A leucine stands out among the charged and polar residues that make up most of this binding site, flanked in its loop by an arginine and a glutamate. It belongs to a DUF1987 domain-containing protein from Bacteroidota, and the sequence used here may be a single domain of that protein. The binder is a nanobody, numbered sequentially along its chain rather than by an antibody scheme.

Target sequence: MMESLHIEATDDTPKISFNPQNGMMEISSRSLPENAGAFYDKVNNWFKVYLNHAHEKTTVKFHFDYISTSSAKQLIQLFNSLNQLAKSKKVDILWCYDQGDSDMLQTGQRLQKLSEVEFQYQEI

Starting nanobody: QVQLVESGGGLVQAGGSLRLSCAASGSISSIILMGWYRQAPGKQRELVAAIFPSGRTLYADSVKGRFTISRDNAKNTVYLQMNSLKPGDTAVYYCNLRKDSGELIKKYWGQGTQVTVSS

In silico complex, binder last:
Amino acid sequence: MMESLHIEATDDTPKISFNPQNGMMEISSRSLPENAGAFYDKVNNWFKVYLNHAHEKTTVKFHFDYISTSSAKQLIQLFNSLNQLAKSKKVDILWCYDQGDSDMLQTGQRLQKLSEVEFQYQEI
Amino acid sequence: QVQLVESGGGLVQAGGSLRLSCAASGSISSIILMGWYRQAPGKQRELVAAIFPSGRTLYADSVKGRFTISRDNAKNTVYLQMNSLKPGDTAVYYCNLRKDSGELIKKYWGQGTQVTVSS
């Protein structure tokens, strides 16, 4: 049985809560790590293994109050994994943004263009 | 390199106000965040307030409604207006700056300014 991935949020890095048993995945708070590759390697590598043990439905919820350009580039790898998963399993992507945060909504819209899975948007 | 100079700390009675300033100089292009942290004796340093280039702000729950962060982009200076001060606000307050230097985000810290709130 594949283990969950849990990373506590810091001032610079998001909370990661990936549960392979129910397919509920969450990335939240803010992402401006000094080295985005170093932080997101663990996240992306975990998800590549998950593809072999994926739940019948995977839901990935994003809720950022800030995301750096280098972090957004790292999420492209995650979207590639989700595109692959969507060929055989159900995948939902939920992009949440705080009320009035038009910049974060626009960020989600830009990132959706790099994903084959359409985002669902939710104002919080 | 980046230099951060804090000012405005001091001793104040509970219920009083102070205004902290932090001026940034040096290689200050591409600032993506400026803010204030504080550290009380025996405690970990904690975020107090931060401001993004867009003007969007973040506050610790313990200071919401009492503290206000603002930024003067022309002077690369951030301010922390601290109202209704409590003894629990006593700490060294540190200015923090984050900048994008390409592939990395670098963090810079000031030397700190003492805020003491007496009952």

All structures and outcomes described here are computed, not measured, and concern the predicted binding interface.

At the outset, the nanobody's CDR1 rests on that leucine, the target's Leu32. CDR2 reaches the target's Arg30, Asp65, Tyr66 and Asp101, while CDR3 meets Asp12 and the loop from Leu32 to Asn35. Each round makes one or two swaps in the running best, initially this starting design.

Round 1 changes leucine 58 to isoleucine in CDR2, where the leucine lies against the target's Arg30. Versus the running best, the variant is predicted to bind about equally well, and it is set aside. Isoleucine keeps the same contact, so the branching of the side chain seems to matter little.

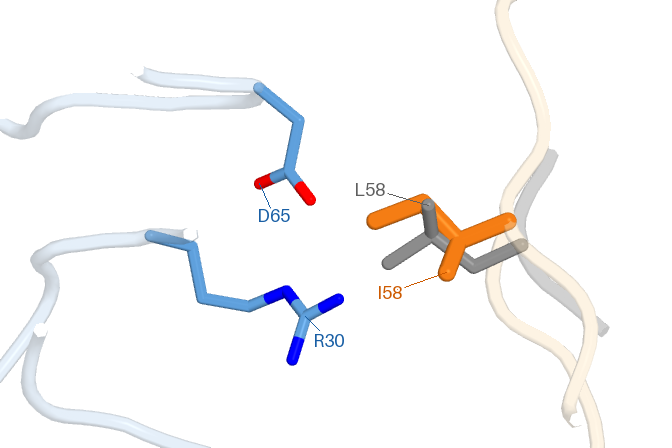
Leucine 58 to isoleucine beside the target's Arg30 and Asp65, with the old side chain gray, the new one orange and target residues blue. Here and below, any dashes link polar atoms that lie close in one sampled model; some don't hold up in repeat predictions, and the text doesn't count them.

Round 2 combines leucine 58 to arginine with isoleucine 105 to lysine. Leu58 touches the target's Arg30, while Ile105, in CDR3, covers target residues Leu32 to Glu34 and hydrogen-bonds to Glu34, backbone to backbone. The pair is predicted to be affinity-lowering and is dropped. The variant cannot be placed reliably. Arginine may repel Arg30, or lysine may suit the nonpolar contact poorly.

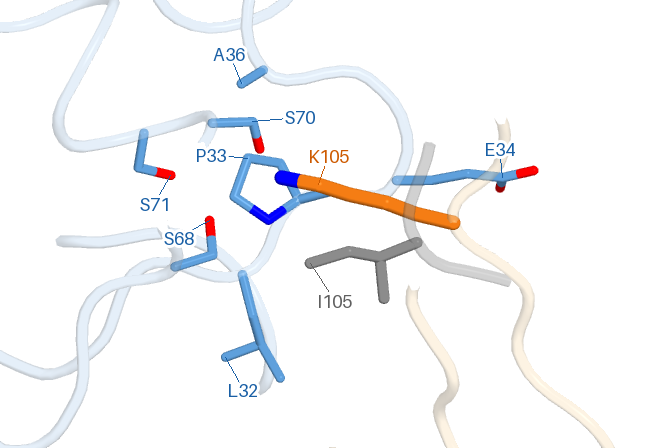
Isoleucine 105 to lysine, laid onto the earlier design's pose near the target's Leu32, Pro33 and Glu34.

Round 3 makes two CDR3 swaps, arginine 98 to tyrosine and isoleucine 105 to valine. Arg98 forms a salt bridge with the target's Asp12, and Ile105 lies along the Leu32 loop. Incorporating both is expected to boost affinity, and the variant becomes the running best. Tyr98 rests against Asp12 and Leu32, while Val105 retains only Leu32. The binder's Arg56 stops packing against Asp65, and its Leu104 leaves Asn35. Covering Leu32 with a ring may outweigh these losses, though neither swap can be credited alone.

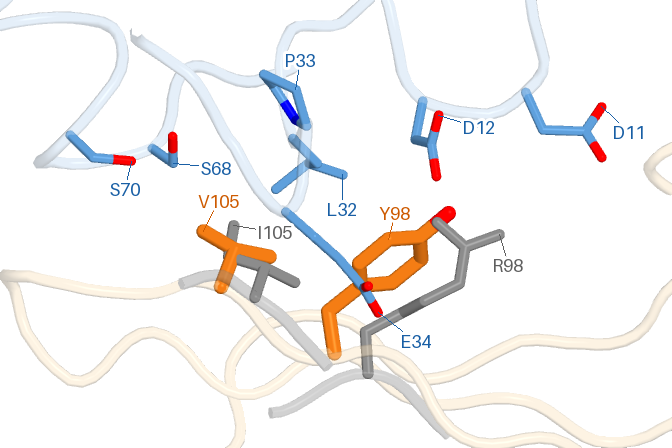
Arginine 98 to tyrosine and isoleucine 105 to valine, near the target's Asp12, Leu32 and Glu34.

Round 4 changes valine 105 to phenylalanine, replacing a side chain that touches the target's Leu32. After this swap, predicted affinity is far lower, so valine stays. No dependable pose emerges, and a space that accepts valine or isoleucine is probably too tight for a ring.

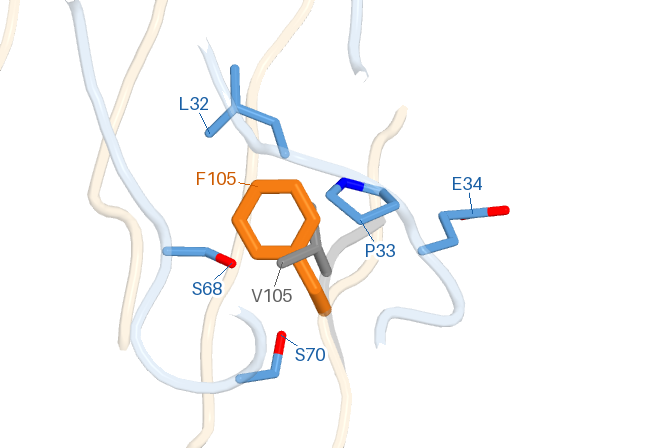
Valine 105 to phenylalanine beside the target's Leu32, Pro33 and Glu34.

Round 5 pairs tyrosine 98 to methionine with lysine 107 to arginine. Tyr98 contacts the target's Asp12 and Leu32, while Lys107 makes a salt bridge to Asp12 and a backbone hydrogen bond to Glu34. Introducing both sharply lowers modelled affinity, and neither is kept. Met98 reaches only Leu32. Arg107 preserves the salt bridge but hydrogen-bonds to the Leu32 backbone instead of Glu34. Either rearrangement could be responsible.

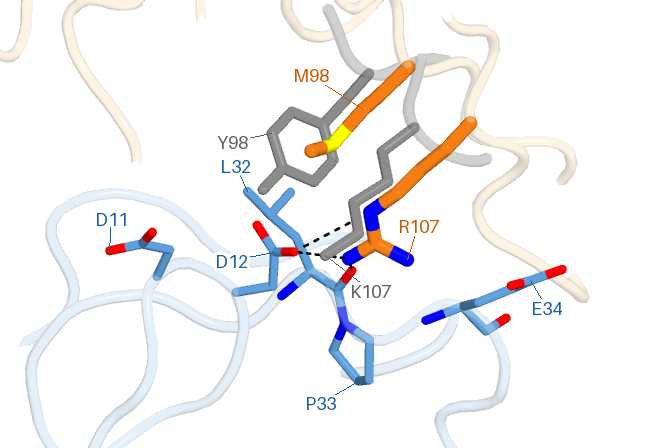
Tyrosine 98 to methionine and lysine 107 to arginine, near the target's Asp12, Leu32 and Glu34.

Round 6 brings arginine 56 to glutamate and aspartate 100 to glutamine. Arg56, in CDR2, forms salt bridges with the target's Asp98 and Asp101 and hydrogen-bonds to the Asp65 backbone. Asp100, in CDR3, touches the target's Ser68 and hydrogen-bonds to Thr69. Versus the running best, the variant is predicted to bind far worse and is discarded. Its position on the target is uncertain. Glutamate facing aspartates is a likely cause, though disturbing the Thr69 contact may contribute.

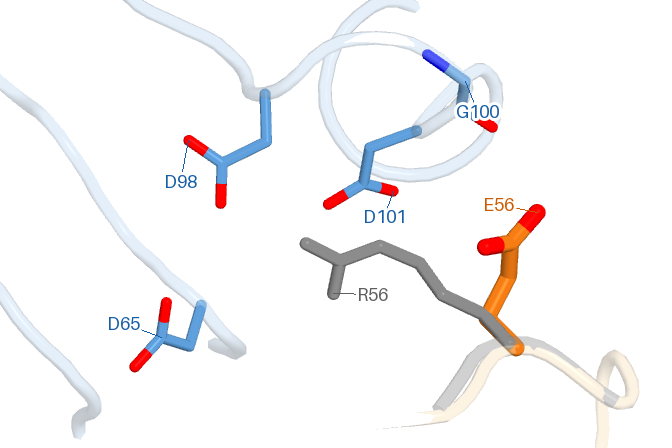
Arginine 56 to glutamate, laid onto the earlier design's pose near the target's Asp65, Asp98 and Asp101.

Round 7 changes tyrosine 98 to phenylalanine and glycine 102 to leucine. Tyr98 lies against the target's Asp12 and Leu32, and the Gly102 backbone hydrogen-bonds to its Lys73. The combination is computed to be affinity-lowering and is left behind. Phe98 keeps both neighbours and Val105 gains a backbone bond to Glu34, but Leu102 loses Lys73 and only grazes Thr69 and Ser70. The loop may need glycine's flexibility, or the tyrosine hydroxyl may matter.

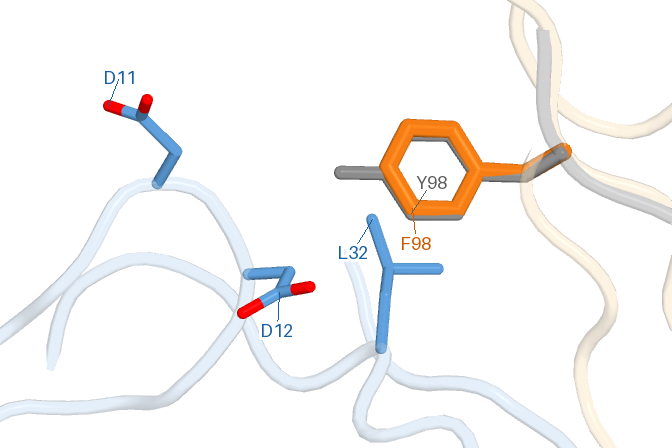
Tyrosine 98 to phenylalanine beside the target's Asp11, Asp12 and Leu32.

Round 8 changes serine 54 to tyrosine in CDR2, where serine just brushes the target's Asp103. Incorporating it is expected to leave affinity essentially unaltered, and serine remains. Tyrosine makes the same faint contact, suggesting room at the edge of the interface but little to gain.

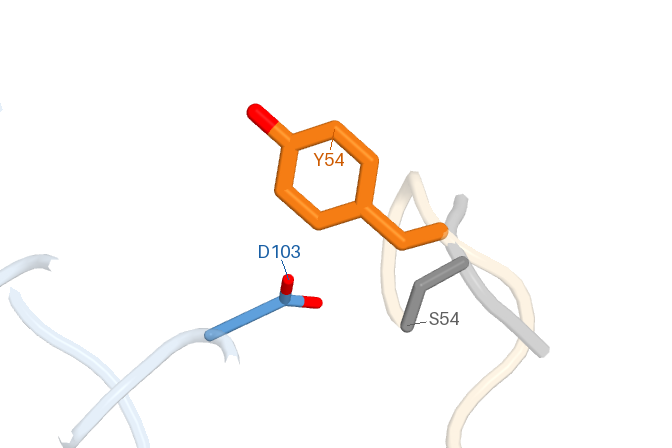
Serine 54 to tyrosine near the target's Asp103.

Round 9 changes arginine 56 to aspartate, at the position that engages the target's Asp65, Asp98 and Asp101. After this single swap, predicted affinity is much lower, and arginine is retained. No credible pose is found, presumably because charge attraction has turned into repulsion.

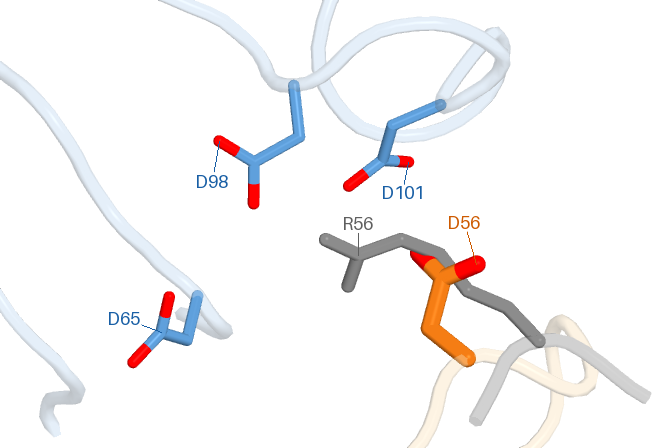
Arginine 56 to aspartate near the target's Asp65, Asp98 and Asp101.

Round 10 joins tyrosine 98 to alanine with glutamate 103 to proline. Tyr98 covers the target's Asp12 and Leu32, and Glu103, in CDR3, pairs with its Lys73. Introducing them lowers modelled affinity, so both are dropped. Ala98 hardly reaches Leu32, and Pro103 merely skims Glu34 and Ser70. Val105 gains a backbone bond to Glu34, apparently too little to repay the lost packing and salt bridge.

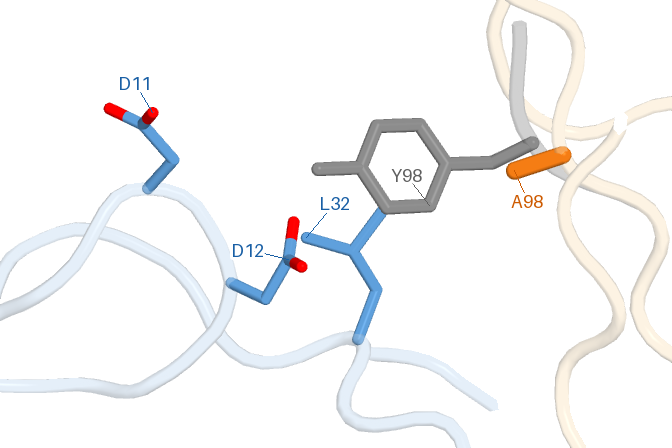
Tyrosine 98 to alanine beside the target's Asp11, Asp12 and Leu32.

Round 11 makes the swaps arginine 56 to lysine and leucine 104 to phenylalanine. Arg56 engages the target's Asp65, Asp98 and Asp101, whereas Leu104, in CDR3, scarcely meets its Glu34. Versus the running best, the variant is predicted to bind better and takes its place. Lys56 keeps the salt bridges and settles against Asp101, without the Asp65 hydrogen bond. Phe104 stays peripheral, and Val105 slips off Leu32. These contacts do not clearly explain the gain or assign it to either swap.

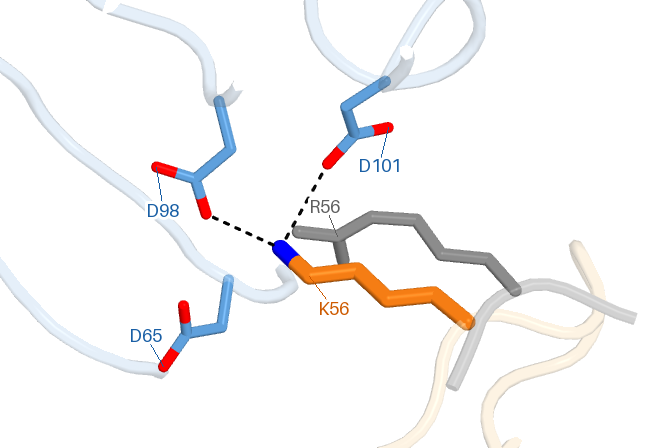
Arginine 56 to lysine near the target's Asp65, Asp98 and Asp101.

Round 12 couples isoleucine 31 to leucine with lysine 56 to aspartate. Ile31, in CDR1, has no lasting contact with the target, while Lys56 pairs with its Asp98 and Asp101. The variant is computed to be strongly affinity-lowering and is discarded. Leu31 likewise finds no steady partner, and Asp56 sits close to the like charge of Asp101, the more probable cause.

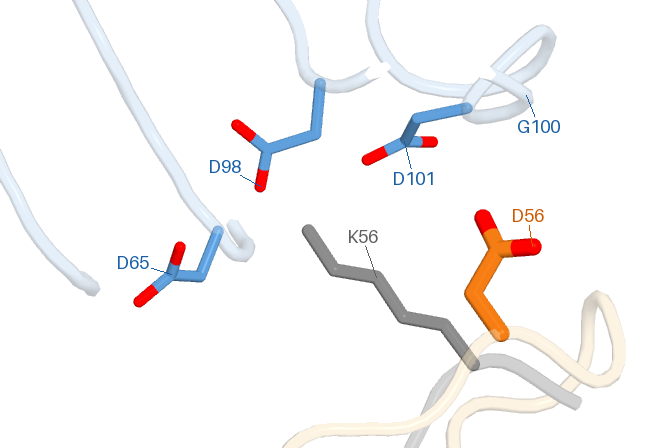
Lysine 56 to aspartate near the target's Asp65, Asp98 and Asp101.

Round 13 changes leucine 58 to valine, where the leucine now rests on the target's Asp65. Incorporating valine is not expected to alter affinity appreciably, and leucine stays. The shorter side chain only brushes Arg30 and Asp65, so this packing seems to contribute little.

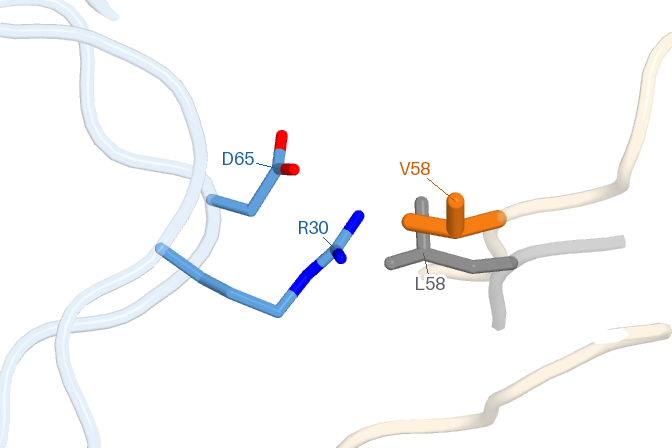
Leucine 58 to valine near the target's Arg30 and Asp65.

Round 14 makes one swap, lysine 56 to aspartate, at the residue paired with the target's Asp98 and Asp101. Afterwards, predicted affinity is far lower, and lysine is kept. The variant has no trustworthy pose. Charge reversal alone thus appears sufficient to explain round 12.

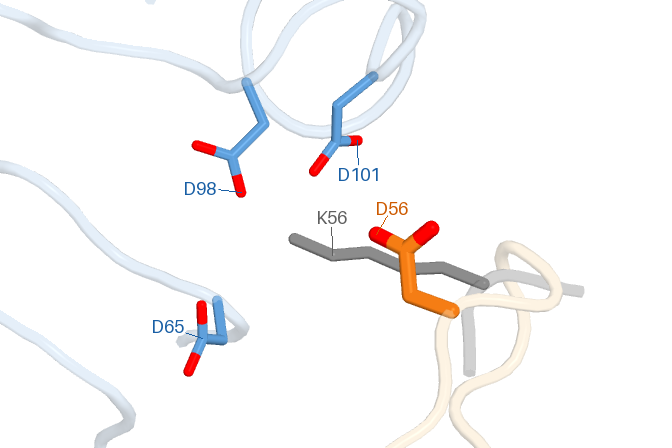
Lysine 56 to aspartate beside the target's Asp65, Asp98 and Asp101.

Round 15 changes leucine 33 to glutamine in CDR1, where the leucine makes only glancing contact with the target's Leu32. Introducing it raises modelled affinity, giving a new running best. Gln33 hydrogen-bonds to the target's Arg30 and lies against Leu32. Elsewhere in the binder, Tyr37 gains a hydrogen bond to Arg30, Phe52 closes on that arginine, and Ile32 meets Leu32. Glutamine's amide probably gives Arg30 a partner that leucine could not, helping its neighbours settle.

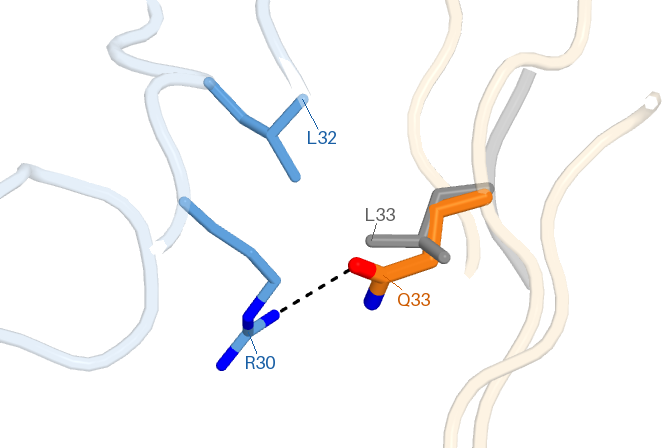
Leucine 33 to glutamine beside the target's Arg30 and Leu32.

Round 16 combines leucine 58 to valine with tyrosine 98 to leucine. Leu58 touches the target's Arg30 and Asp65, while Tyr98 covers Leu32 and Asp12, now also hydrogen-bonding to the latter. Versus the running best, the variant is predicted to bind far worse and is set aside. Val58 keeps only Asp65, which Lys56 now also touches, and Leu98 keeps only Leu32. Gln33 loses Arg30 and Leu32, and Tyr37 loses Arg30. Since valine was tolerated earlier, removing tyrosine is the likelier cause, although the background has changed.

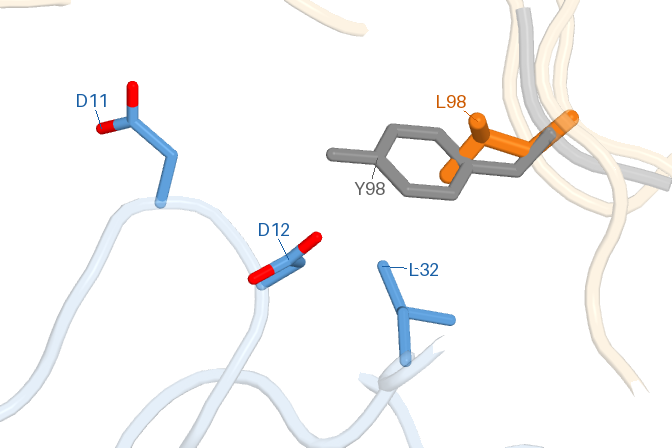
Tyrosine 98 to leucine beside the target's Asp11, Asp12 and Leu32.

Round 17 pairs isoleucine 32 to leucine with lysine 106 to glutamate. Ile32 contacts the target's Leu32 and Tyr66, and Lys106, in CDR3, grazes its Glu34. The pair is predicted to be affinity-lowering and is not kept. The new leucine preserves both contacts, but Glu106 has no steady partner, and hydrogen bonds from the binder's Asp100 to Thr69 and Lys107 to Glu34 disappear. Repulsion from Glu34 may displace CDR3, though the swaps are not separated.

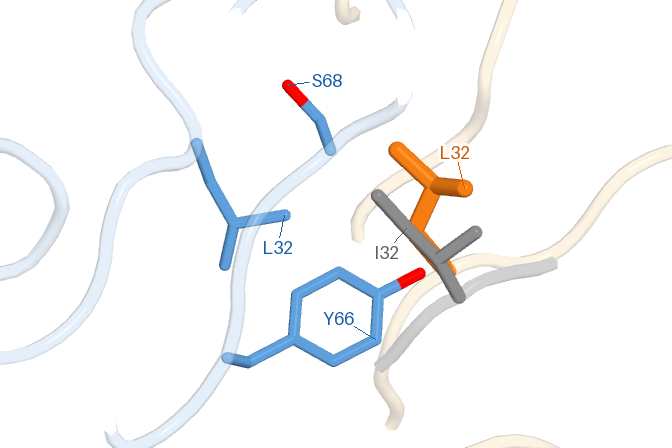
Isoleucine 32 to leucine near the target's Leu32, Tyr66 and Ser68.

The best design overall is that of round 15, carrying Gln33, Lys56, Tyr98, Phe104 and Val105. It is predicted to bind far better than the start, with moderate confidence in the modelled interface.

Final nanobody: QVQLVESGGGLVQAGGSLRLSCAASGSISSIIQMGWYRQAPGKQRELVAAIFPSGKTLYADSVKGRFTISRDNAKNTVYLQMNSLKPGDTAVYYCNLYKDSGEFVKKYWGQGTQVTVSS

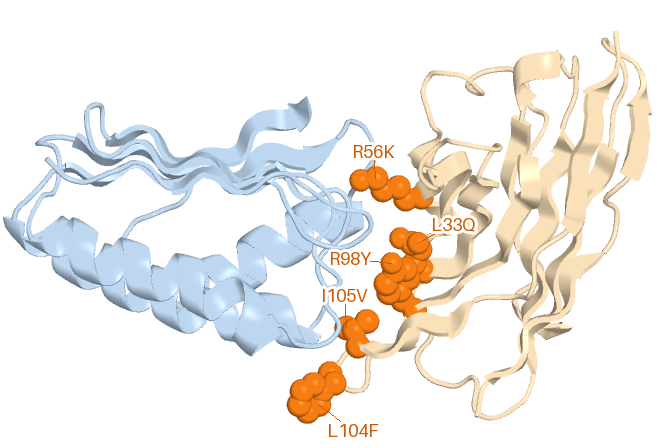
The final complex, with the target pale blue, the binder pale orange and side chains that differ from the start as orange spheres.

Against this target, the predictions favor a positive side chain at binder position 56, facing the target's Asp98 and Asp101, and glutamine at 33, which joins the binder's Tyr37 and Phe52 around the target's Arg30. They favor covering the target's Leu32 with the binder's Ile32 and Tyr98, the tyrosine also reaching Asp12. Every replacement of that tyrosine fares worse in the models, though always alongside another swap. Position 105 suits a compact, branched side chain, its backbone bonded to the target's Glu34. The binder's Asp100, Gly102 and Lys107 appear worth preserving for their bonds to Thr69, Lys73 and Asp12, respectively. Position 54 tolerates tyrosine, and 58 tolerates other aliphatic residues, without predicted gain. The clearest things to avoid are a negative charge at 56 and a bulky ring at 105.